The surface that this nanobody covered on putative GP46 from Serratia consisted mainly of one face of a helix and the loop that follows it. The helix offered aliphatic side chains flanked by charged ones, while the loop presented a valine, a proline and exposed backbone.

The target sequence was: MADTKAKAAQRQREKRRRDREARERLNAGGQRLIKFWVTDEQYAAYERNAGLRRPGKSPYTVAEYAELLFVQDDRSLIQELAKLAKKSCPTCGEVMPGPAGGCWRNGEAACAQTLIWRELALKTIG

The starting nanobody sequence was: QVQLVESGGGLVQVGGSLRLSCVVSGSILGYIMMGWYRQAPGKRREMVADITSDGTIEYAGSVKGRFTISRDNAKKTSYLQMNNVKPEDTGVYYCRLLGPSSYWGQGTQVTVSS

Folding the sequences together gives this model.
Amino acid sequence: MADTKAKAAQRQREKRRRDREARERLNAGGQRLIKFWVTDEQYAAYERNAGLRRPGKSPYTVAEYAELLFVQDDRSLIQELAKLAKKSCPTCGEVMPGPAGGCWRNGEAACAQTLIWRELALKTIG
Amino acid sequence: QVQLVESGGGLVQVGGSLRLSCVVSGSILGYIMMGWYRQAPGKRREMVADITSDGTIEYAGSVKGRFTISRDNAKKTSYLQMNNVKPEDTGVYYCRLLGPSSYWGQGTQVTVSS
Repeated sequence: MADTKAKAAQRQREKRRRDREARERLNAGGQRLIKFWVTDEQYAAYERNAGLRRPGKSPYTVAEYAELLFVQDDRSLIQELAKLAKKSCPTCGEVMPGPAGGCWRNGEAACAQTLIWRELALKTIG
Repeated sequence: QVQLVESGGGLVQVGGSLRLSCVVSGSILGYIMMGWYRQAPGKRREMVADITSDGTIEYAGSVKGRFTISRDNAKKTSYLQMNNVKPEDTGVYYCRLLGPSSYWGQGTQVTVSS
């Protein structure tokens, strides 16, 4: 017998309730869910890479692979910014890094503050 | 809103000790680094010590072995223990919280007298 509209609506309400409860439990533990859609081609590439990044062992899951990429990028960026924090711009004299939009002398070719942020940027893929 | 308040500055004799504190009001979630800088008269502000969020510590060469940076993330506080101070340690000491922006305290004067 095909499901009625009322039964389908009840299943959807129950799903929304379960999802809300799961989100509340994760937030209470100091955790947040990140999700986004990728293409089948992208997913296949991520699975390949998750295997290649763990030679001689069972492949990472795509989720584990993504988490490791976030952790590694965070650590790398922190180290780069900490190195910059020991220096001052030779042109404007301000301690680095300055604001992400540049220093009050924004646009001067010799001022390193704006160029450094551009060097740290993640490039978009067209 | 993030604000930083330094305390513990003052007059100290050569060879003495002093402890600076910096309390952050507001969130430190996702911060990159807590640091101490100093500025002597006529000089640029320079790094003295820093500690990154992962616990990595670095010192300027001129203070290594004499100064110690530490932190208490639960109290949102950083500390600079200054031992065996020298006349060249005289200056205004600033704490810094580096995150998406850079936040500075107002500074606390340290004066080393003979």

All structures and outcomes here were computed rather than measured, so real binding may differ. Residues are numbered sequentially along each chain, not by an antibody scheme.

At the start, binder Ile32 in CDR1 lay against target Ile78 and Leu81, and Thr52 in CDR2 also met that isoleucine. Binder Met47 and Glu58 leaned on target Lys86, the glutamate forming a salt bridge. In CDR3, Arg96 hydrogen-bonded to the backbone of target Met96 and Pro97, and Leu98 rested on the proline. Framework residues Tyr37, Arg45 and Trp104 gathered around target Val95, with the tyrosine also bonding to the backbone of target Ala85, while binder Arg44 touched target Gly93. This design was the first baseline, the best so far, from which mutants were made and against which they were judged.

The first mutant, Thr56→Phe with Leu98→Val, greatly weakened predicted binding. Binder Thr56 had made no lasting contact, whereas Leu98 had covered target Pro97. The shorter valine may have fallen short of the proline, but the mutant could not be placed reliably on the target, and neither swap could be singled out.

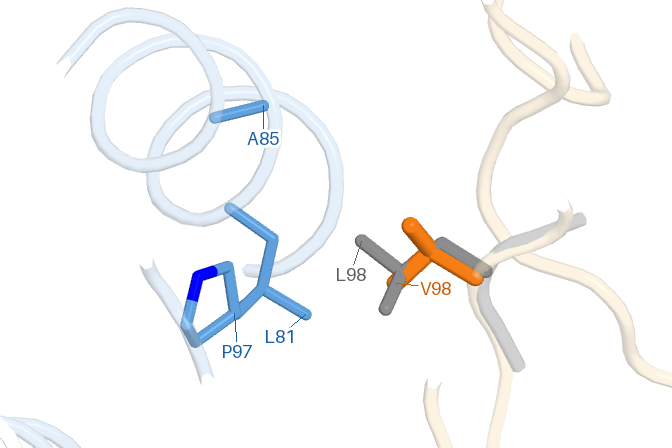
Leu98→Val is shown with the old side chain in gray, the new one in orange, and target Leu81, Ala85 and Pro97 in blue. These views use one predicted model apiece and draw its polar contacts as dashes; the text follows the consensus of the predictions, so the two can differ.

Incorporating Ile32→Leu and Ser53→Trp sharply reduced computed affinity. Binder Ile32 had fitted against target Ile78 and Leu81, while Ser53 had only grazed the former. No dependable binding arrangement emerged. Altered branching and a bulky indole beside the same stretch of helix may have spoiled the fit.

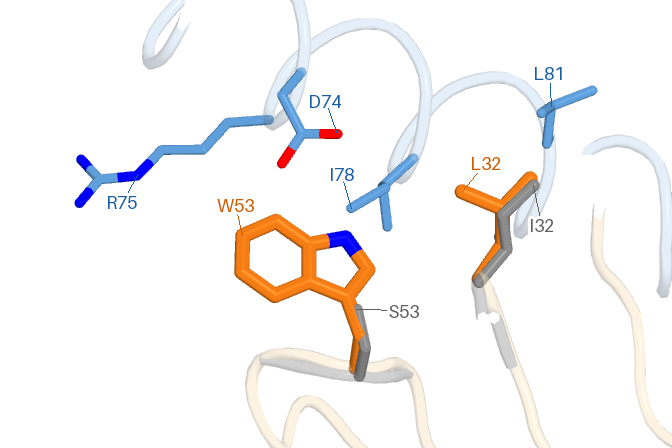
Ile32→Leu and Ser53→Trp are overlaid on the baseline pose, with target Asp74, Arg75, Ile78 and Leu81.

With Met33→Phe and Asp50→Val, the target was predicted to be held more tightly. Binder Met33 had only brushed target Ala85, but the phenyl ring reached target Leu81, Ala82, Ala85 and Pro97, bridging helix and loop. Binder Asp50 had skimmed target Ala82 and Lys86, whereas valine settled on both alanines. Binder Met47 and Glu58 also gained contact with target Ala85 and Ala82, respectively, although Tyr37 lost its hydrogen bond. Alanines leave room for a partner and offer no polar side chain, so hydrophobic cover probably suited them better than a carboxylate. Both swaps entered the baseline.

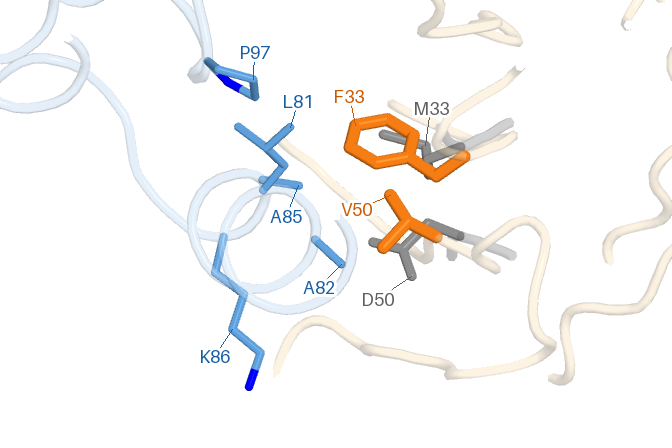
Met33→Phe and Asp50→Val are shown with target Leu81, Ala82, Ala85, Lys86 and Pro97.

Ser53→Asp with Leu98→Ile severely weakened modelled binding. The serine had lain at the edge of target Ile78 and the leucine on target Pro97, but their replacements could not be located with confidence. A charge beside a hydrophobic residue, or a different shape against the proline, could have been responsible.

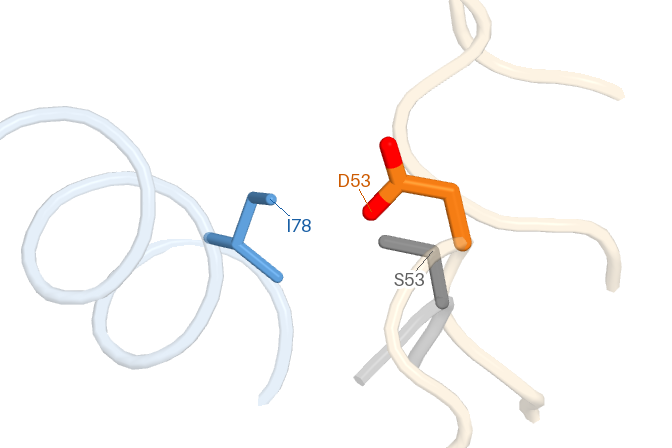
Ser53→Asp is shown beside target Ile78.

Introducing Leu98→Ile and Pro100→Gly reduced predicted affinity. Binder Ile98 scarcely reached target Pro97, and position 100 made no steady contact before or after. Binder Phe33 also lost target Leu81, while Val50 and Glu58 both lost target Ala82. Branching nearer the backbone may have impaired packing, and glycine may have loosened CDR3.

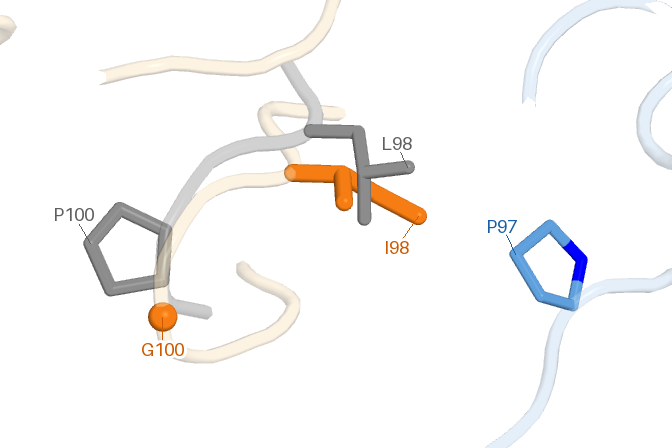
Leu98→Ile and Pro100→Gly are shown with target Pro97.

A mutant carrying Glu58→Leu and Arg96→Trp was expected to hold the target far more weakly. It gave no trustworthy pose, leaving only chemistry as a guide. Leucine could not reproduce the glutamate's salt bridge to target Lys86, and a rigid indole was unlikely to copy arginine's bonds to the backbone of target Met96 and Pro97.

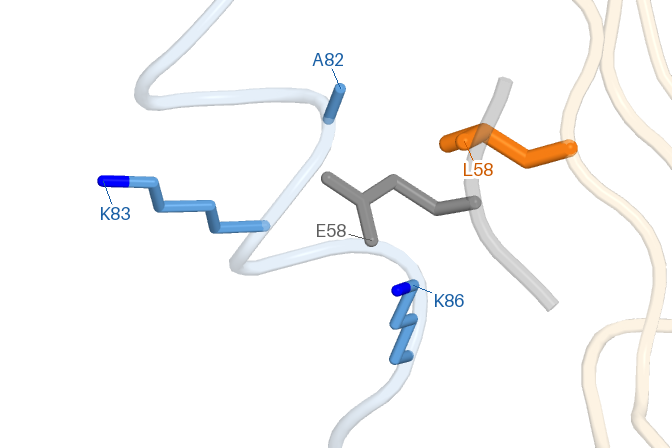
Glu58→Leu is shown with target Ala82, Lys83 and Lys86.

Arg96→Lys with Leu98→Ile greatly weakened computed binding. Lysine kept the backbone bond to target Pro97 but not that to target Met96. Binder Ile98 still lay on the proline, yet Phe33 lost target Leu81, and both Val50 and Glu58 left target Ala82. Arginine's broad guanidinium group can span neighbouring carbonyls, which may explain why keeping the charge alone seemed insufficient, though the isoleucine could also have contributed.

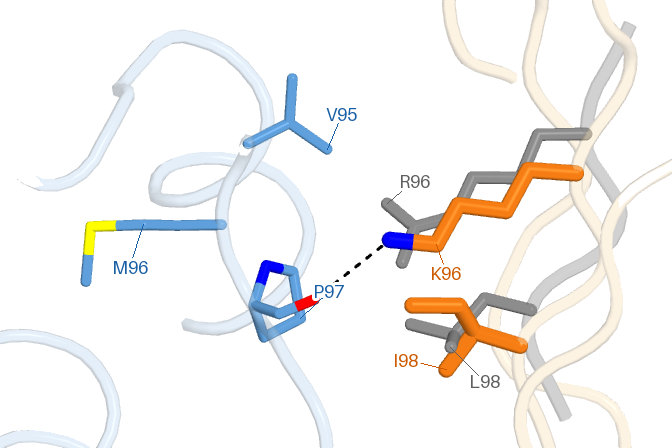
Arg96→Lys and Leu98→Ile are shown with target Val95, Met96 and Pro97.

Incorporating Val50→Ile and Arg96→Trp lowered modelled affinity. Binder Ile50 kept target Ala82 but lost Ala85, and the tryptophan traded arginine's backbone bonds for packing against target Val95 and Pro97. Binder Arg45 gained target Val95, but Phe33 parted from target Leu81 and Pro97, and Glu58 from target Ala82. The new nonpolar contact apparently did not repay these losses.

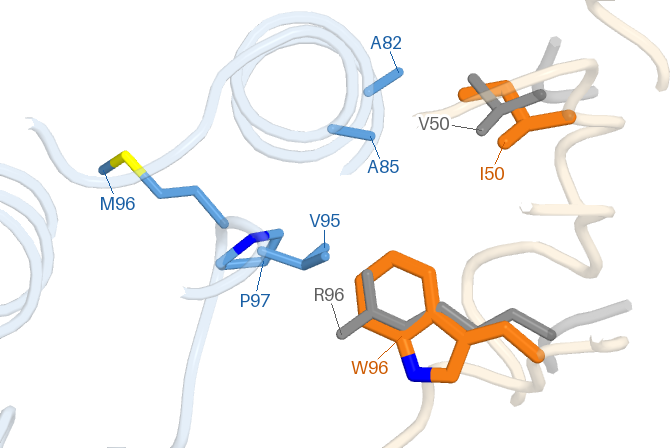
Val50→Ile and Arg96→Trp are shown with target Ala82, Ala85, Val95, Met96 and Pro97.

With Ile32→Leu and Val50→Glu, the predicted hold on the target became much weaker. Binder Ile32 had covered target Ile78 and Leu81, and Val50 had covered target Ala82 and Ala85. The mutant's placement was uncertain, but burying a long, charged side chain against alanine methyl groups would plausibly have been costly.

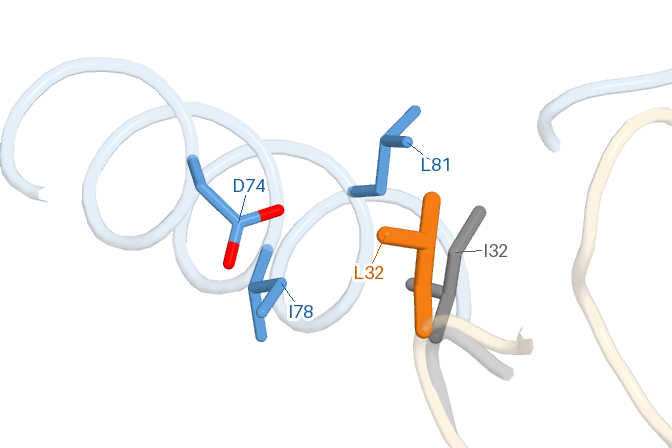
Ile32→Leu is shown with target Asp74, Ile78 and Leu81.

Phe33→Pro with Val50→Asp drastically weakened predicted binding. No convincing complex was obtained. The swaps removed the ring that joined the target's helix and loop and returned a charge to the alanine patch. Because the starting design had accommodated Asp50, the proline, which also constrains the backbone, probably contributed to the disruption.

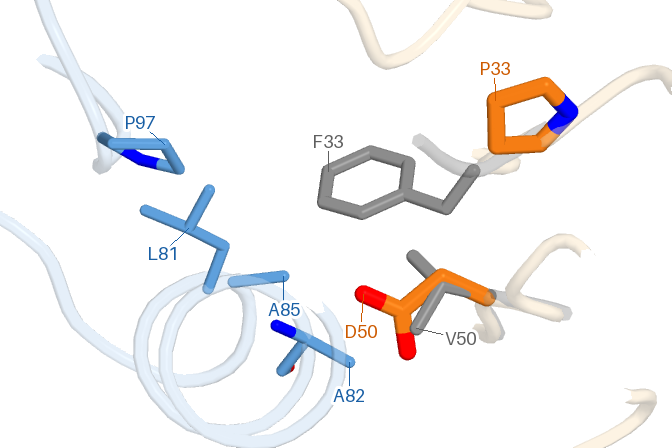
Phe33→Pro and Val50→Asp are overlaid on the baseline pose, with target Leu81, Ala82, Ala85 and Pro97.

Introducing Asp54→Asn and Tyr59→Arg left computed affinity essentially unaltered. Binder Asp54 had skirted target Arg75, Ile78 and Gln79, and asparagine grazed only the arginine. Either residue at binder position 59 merely brushed target Lys86, though neighbouring Glu58 gained contact with target Lys83. These side chains probably engaged too lightly for their charges to matter, and neither swap was kept.

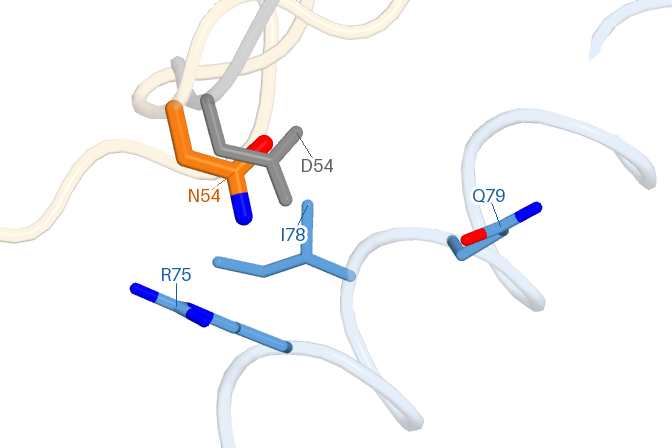
Asp54→Asn is shown with target Arg75, Ile78 and Gln79.

With Asp54→Tyr and Leu98→Tyr, the target was expected to be held more tightly. Where aspartate had hardly touched, binder Tyr54 lay along target Asp74, Arg75 and Ile78 and hydrogen-bonded to Asp74. Binder Tyr98 preserved the packing on target Pro97 and added a bond to the backbone of target Gly98. Further hydrogen bonds joined binder Arg44 to the backbone of target Gly93, and binder Thr56 and Glu58 to target Gln79. A broad ring with a polar tip seemed to suit both sites, although their separate contributions were unresolved. Both tyrosines joined the baseline.

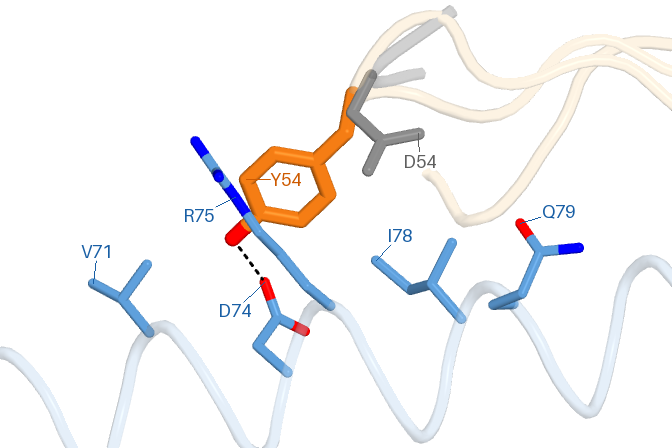
Asp54→Tyr is shown with target Val71, Asp74, Arg75, Ile78 and Gln79.

Tyr54→Thr with Tyr98→Trp weakened modelled binding. The short threonine lost target Asp74 and Arg75 and barely reached Ile78. The tryptophan spread across target Leu81, Pro97 and Trp117, bonding to the backbone of Pro97 instead of Gly98. Binder Arg44 and Thr56 lost their hydrogen bonds, and Phe33 left target Ala82. The indole's wider reach apparently could not offset what was given up.

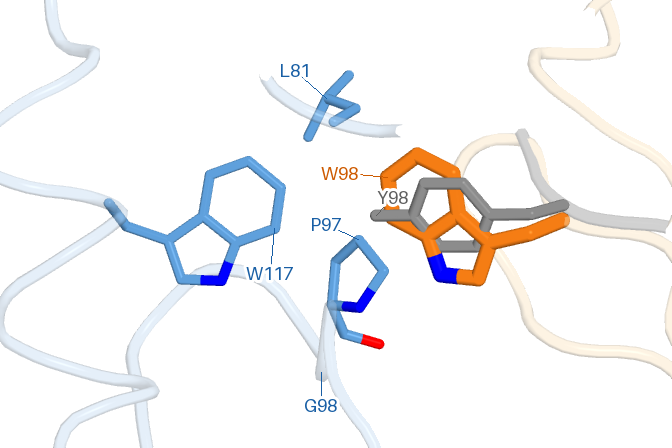
Tyr98→Trp is shown with target Leu81, Pro97, Gly98 and Trp117.

Incorporating Glu58→Ser and Tyr98→Trp reduced predicted affinity. The tryptophan made the same contacts as in the preceding mutant. Serine only grazed target Lys86, forfeiting the salt bridge, the bond to target Gln79 and packing on the helix. Binder Val50 also lost target Ala82, and Thr56 its hydrogen bond. Glutamate's length and charge probably both mattered, although a cost from tryptophan could not be excluded.

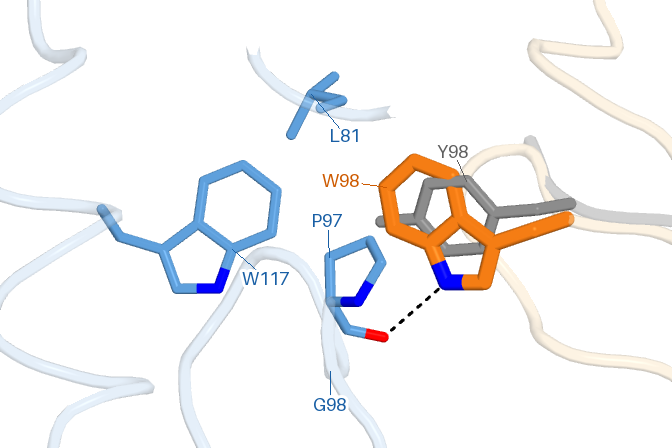
Target Leu81, Pro97, Gly98 and Trp117 are drawn around Tyr98→Trp.

A mutant bearing Phe33→Ile and Tyr98→Pro was computed to hold the target far more weakly. Both rings had rested on target Pro97, and without them no reliable pose was found. Isoleucine probably lacked the reach to span helix and loop, and proline had no hydroxyl to offer target Gly98.

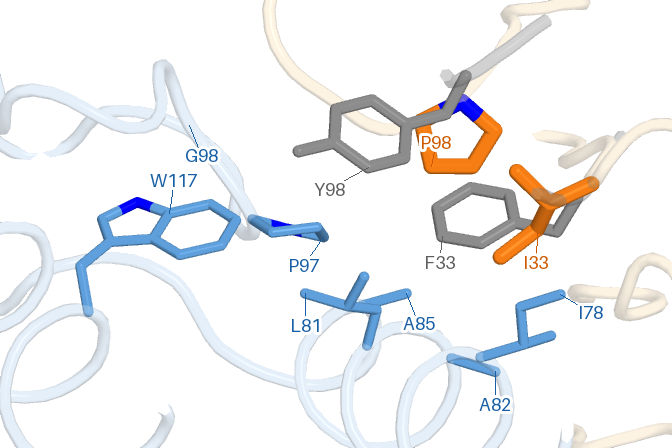
Phe33→Ile and Tyr98→Pro are overlaid on the baseline pose, with target residues including Leu81, Ala82, Ala85, Pro97 and Gly98.

Thr52→Ser with Tyr98→Phe greatly weakened predicted binding. Lacking threonine's methyl group, binder Ser52 kept only a glancing contact with target Ile78. Phenylalanine lay against target Pro97 and Trp117 but made no bond to Gly98. Binder Phe33 also lost target Pro97, and binder Arg44 and Thr56 lost their hydrogen bonds. The missing methyl, the missing hydroxyl or both may have helped to seat the wider interface.

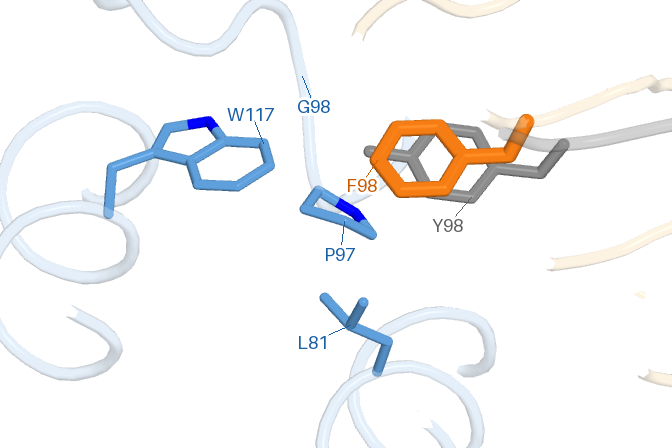
Tyr98→Phe is shown with target Leu81, Pro97, Gly98 and Trp117.

Introducing Ile32→Leu and Phe33→Leu steeply reduced modelled affinity. Binder Leu32 kept target Ile78 but lost Leu81, while binder Leu33 retained only target Leu81 from the ring's former partners. Binder Arg45 gained target Val95, but binder Arg44, Thr56 and Glu58 lost their hydrogen bonds to target Gly93 or Gln79. Since both swaps preserved hydrophobicity, shape and size were the likely issue.

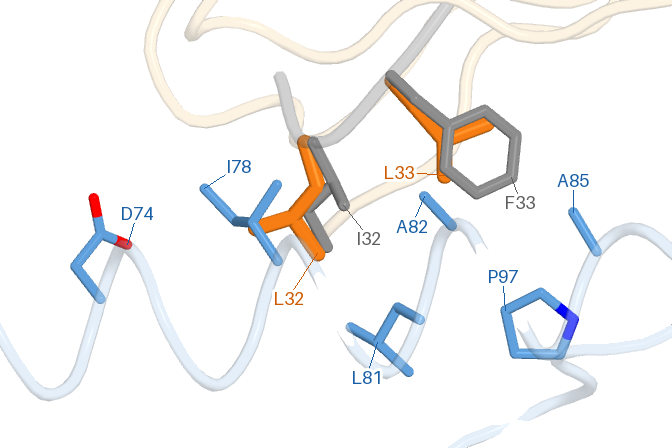
Ile32→Leu and Phe33→Leu are shown with target Asp74, Ile78, Leu81, Ala82, Ala85 and Pro97.

With Phe33→Val and Arg96→Ala, the target was predicted to be held much more weakly. Valine only skimmed target Ile78, Leu81 and Ala82, and alanine made no lasting contact in place of arginine's backbone bonds. The nanobody shifted, bringing its Tyr98 onto target Leu81 and Ala85 and its Thr56 against target Gln79, while its Arg44, Val50 and Glu58 each lost an interaction. Shortening both side chains probably removed anchors that had set its orientation.

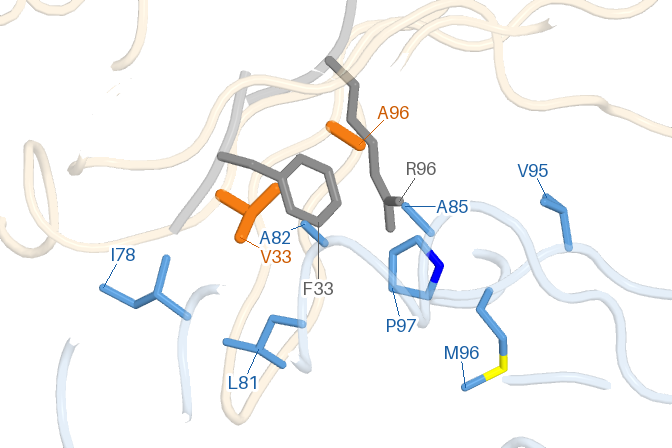
Phe33→Val and Arg96→Ala are shown with target Ile78, Leu81, Ala82, Ala85, Val95, Met96 and Pro97.

The best design overall therefore carried Met33→Phe, Asp50→Val, Asp54→Tyr and Leu98→Tyr. Its predicted binding was far better than that of the start, and its interface was modelled with moderate confidence.

Its sequence was: QVQLVESGGGLVQVGGSLRLSCVVSGSILGYIFMGWYRQAPGKRREMVAVITSYGTIEYAGSVKGRFTISRDNAKKTSYLQMNNVKPEDTGVYYCRLYGPSSYWGQGTQVTVSS

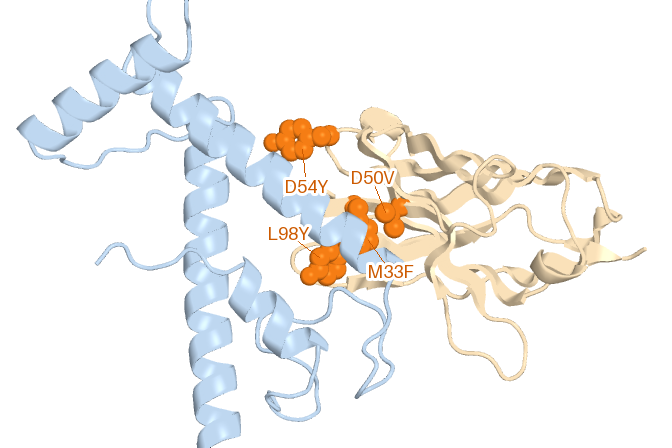
The whole final complex is shown with the target in pale blue, the binder in pale orange and the side chains that differ from the start as orange spheres.

Because swaps always came in pairs, preferences at single positions remained inferences. At the centre, the predictions favored closely fitted hydrophobic cover: an aromatic ring at binder position 33 between the helix and target Pro97, a compact valine at 50 over target Ala82 and Ala85, and β-branched Ile32 and Thr52 against target Ile78. Around this core they favored side chains long enough to reach polar partners: binder Tyr54 for target Asp74, binder Glu58 for target Gln79 and Lys86, and binder Arg96 and Tyr98 for the loop backbone, with framework Tyr37 and Trp104 remaining on target Val95. They disfavored mutants that put charge over the alanines, replaced the rings at 33 or 98 with smaller side chains or proline, or gave up hydrogen bonds to the loop for nonpolar bulk.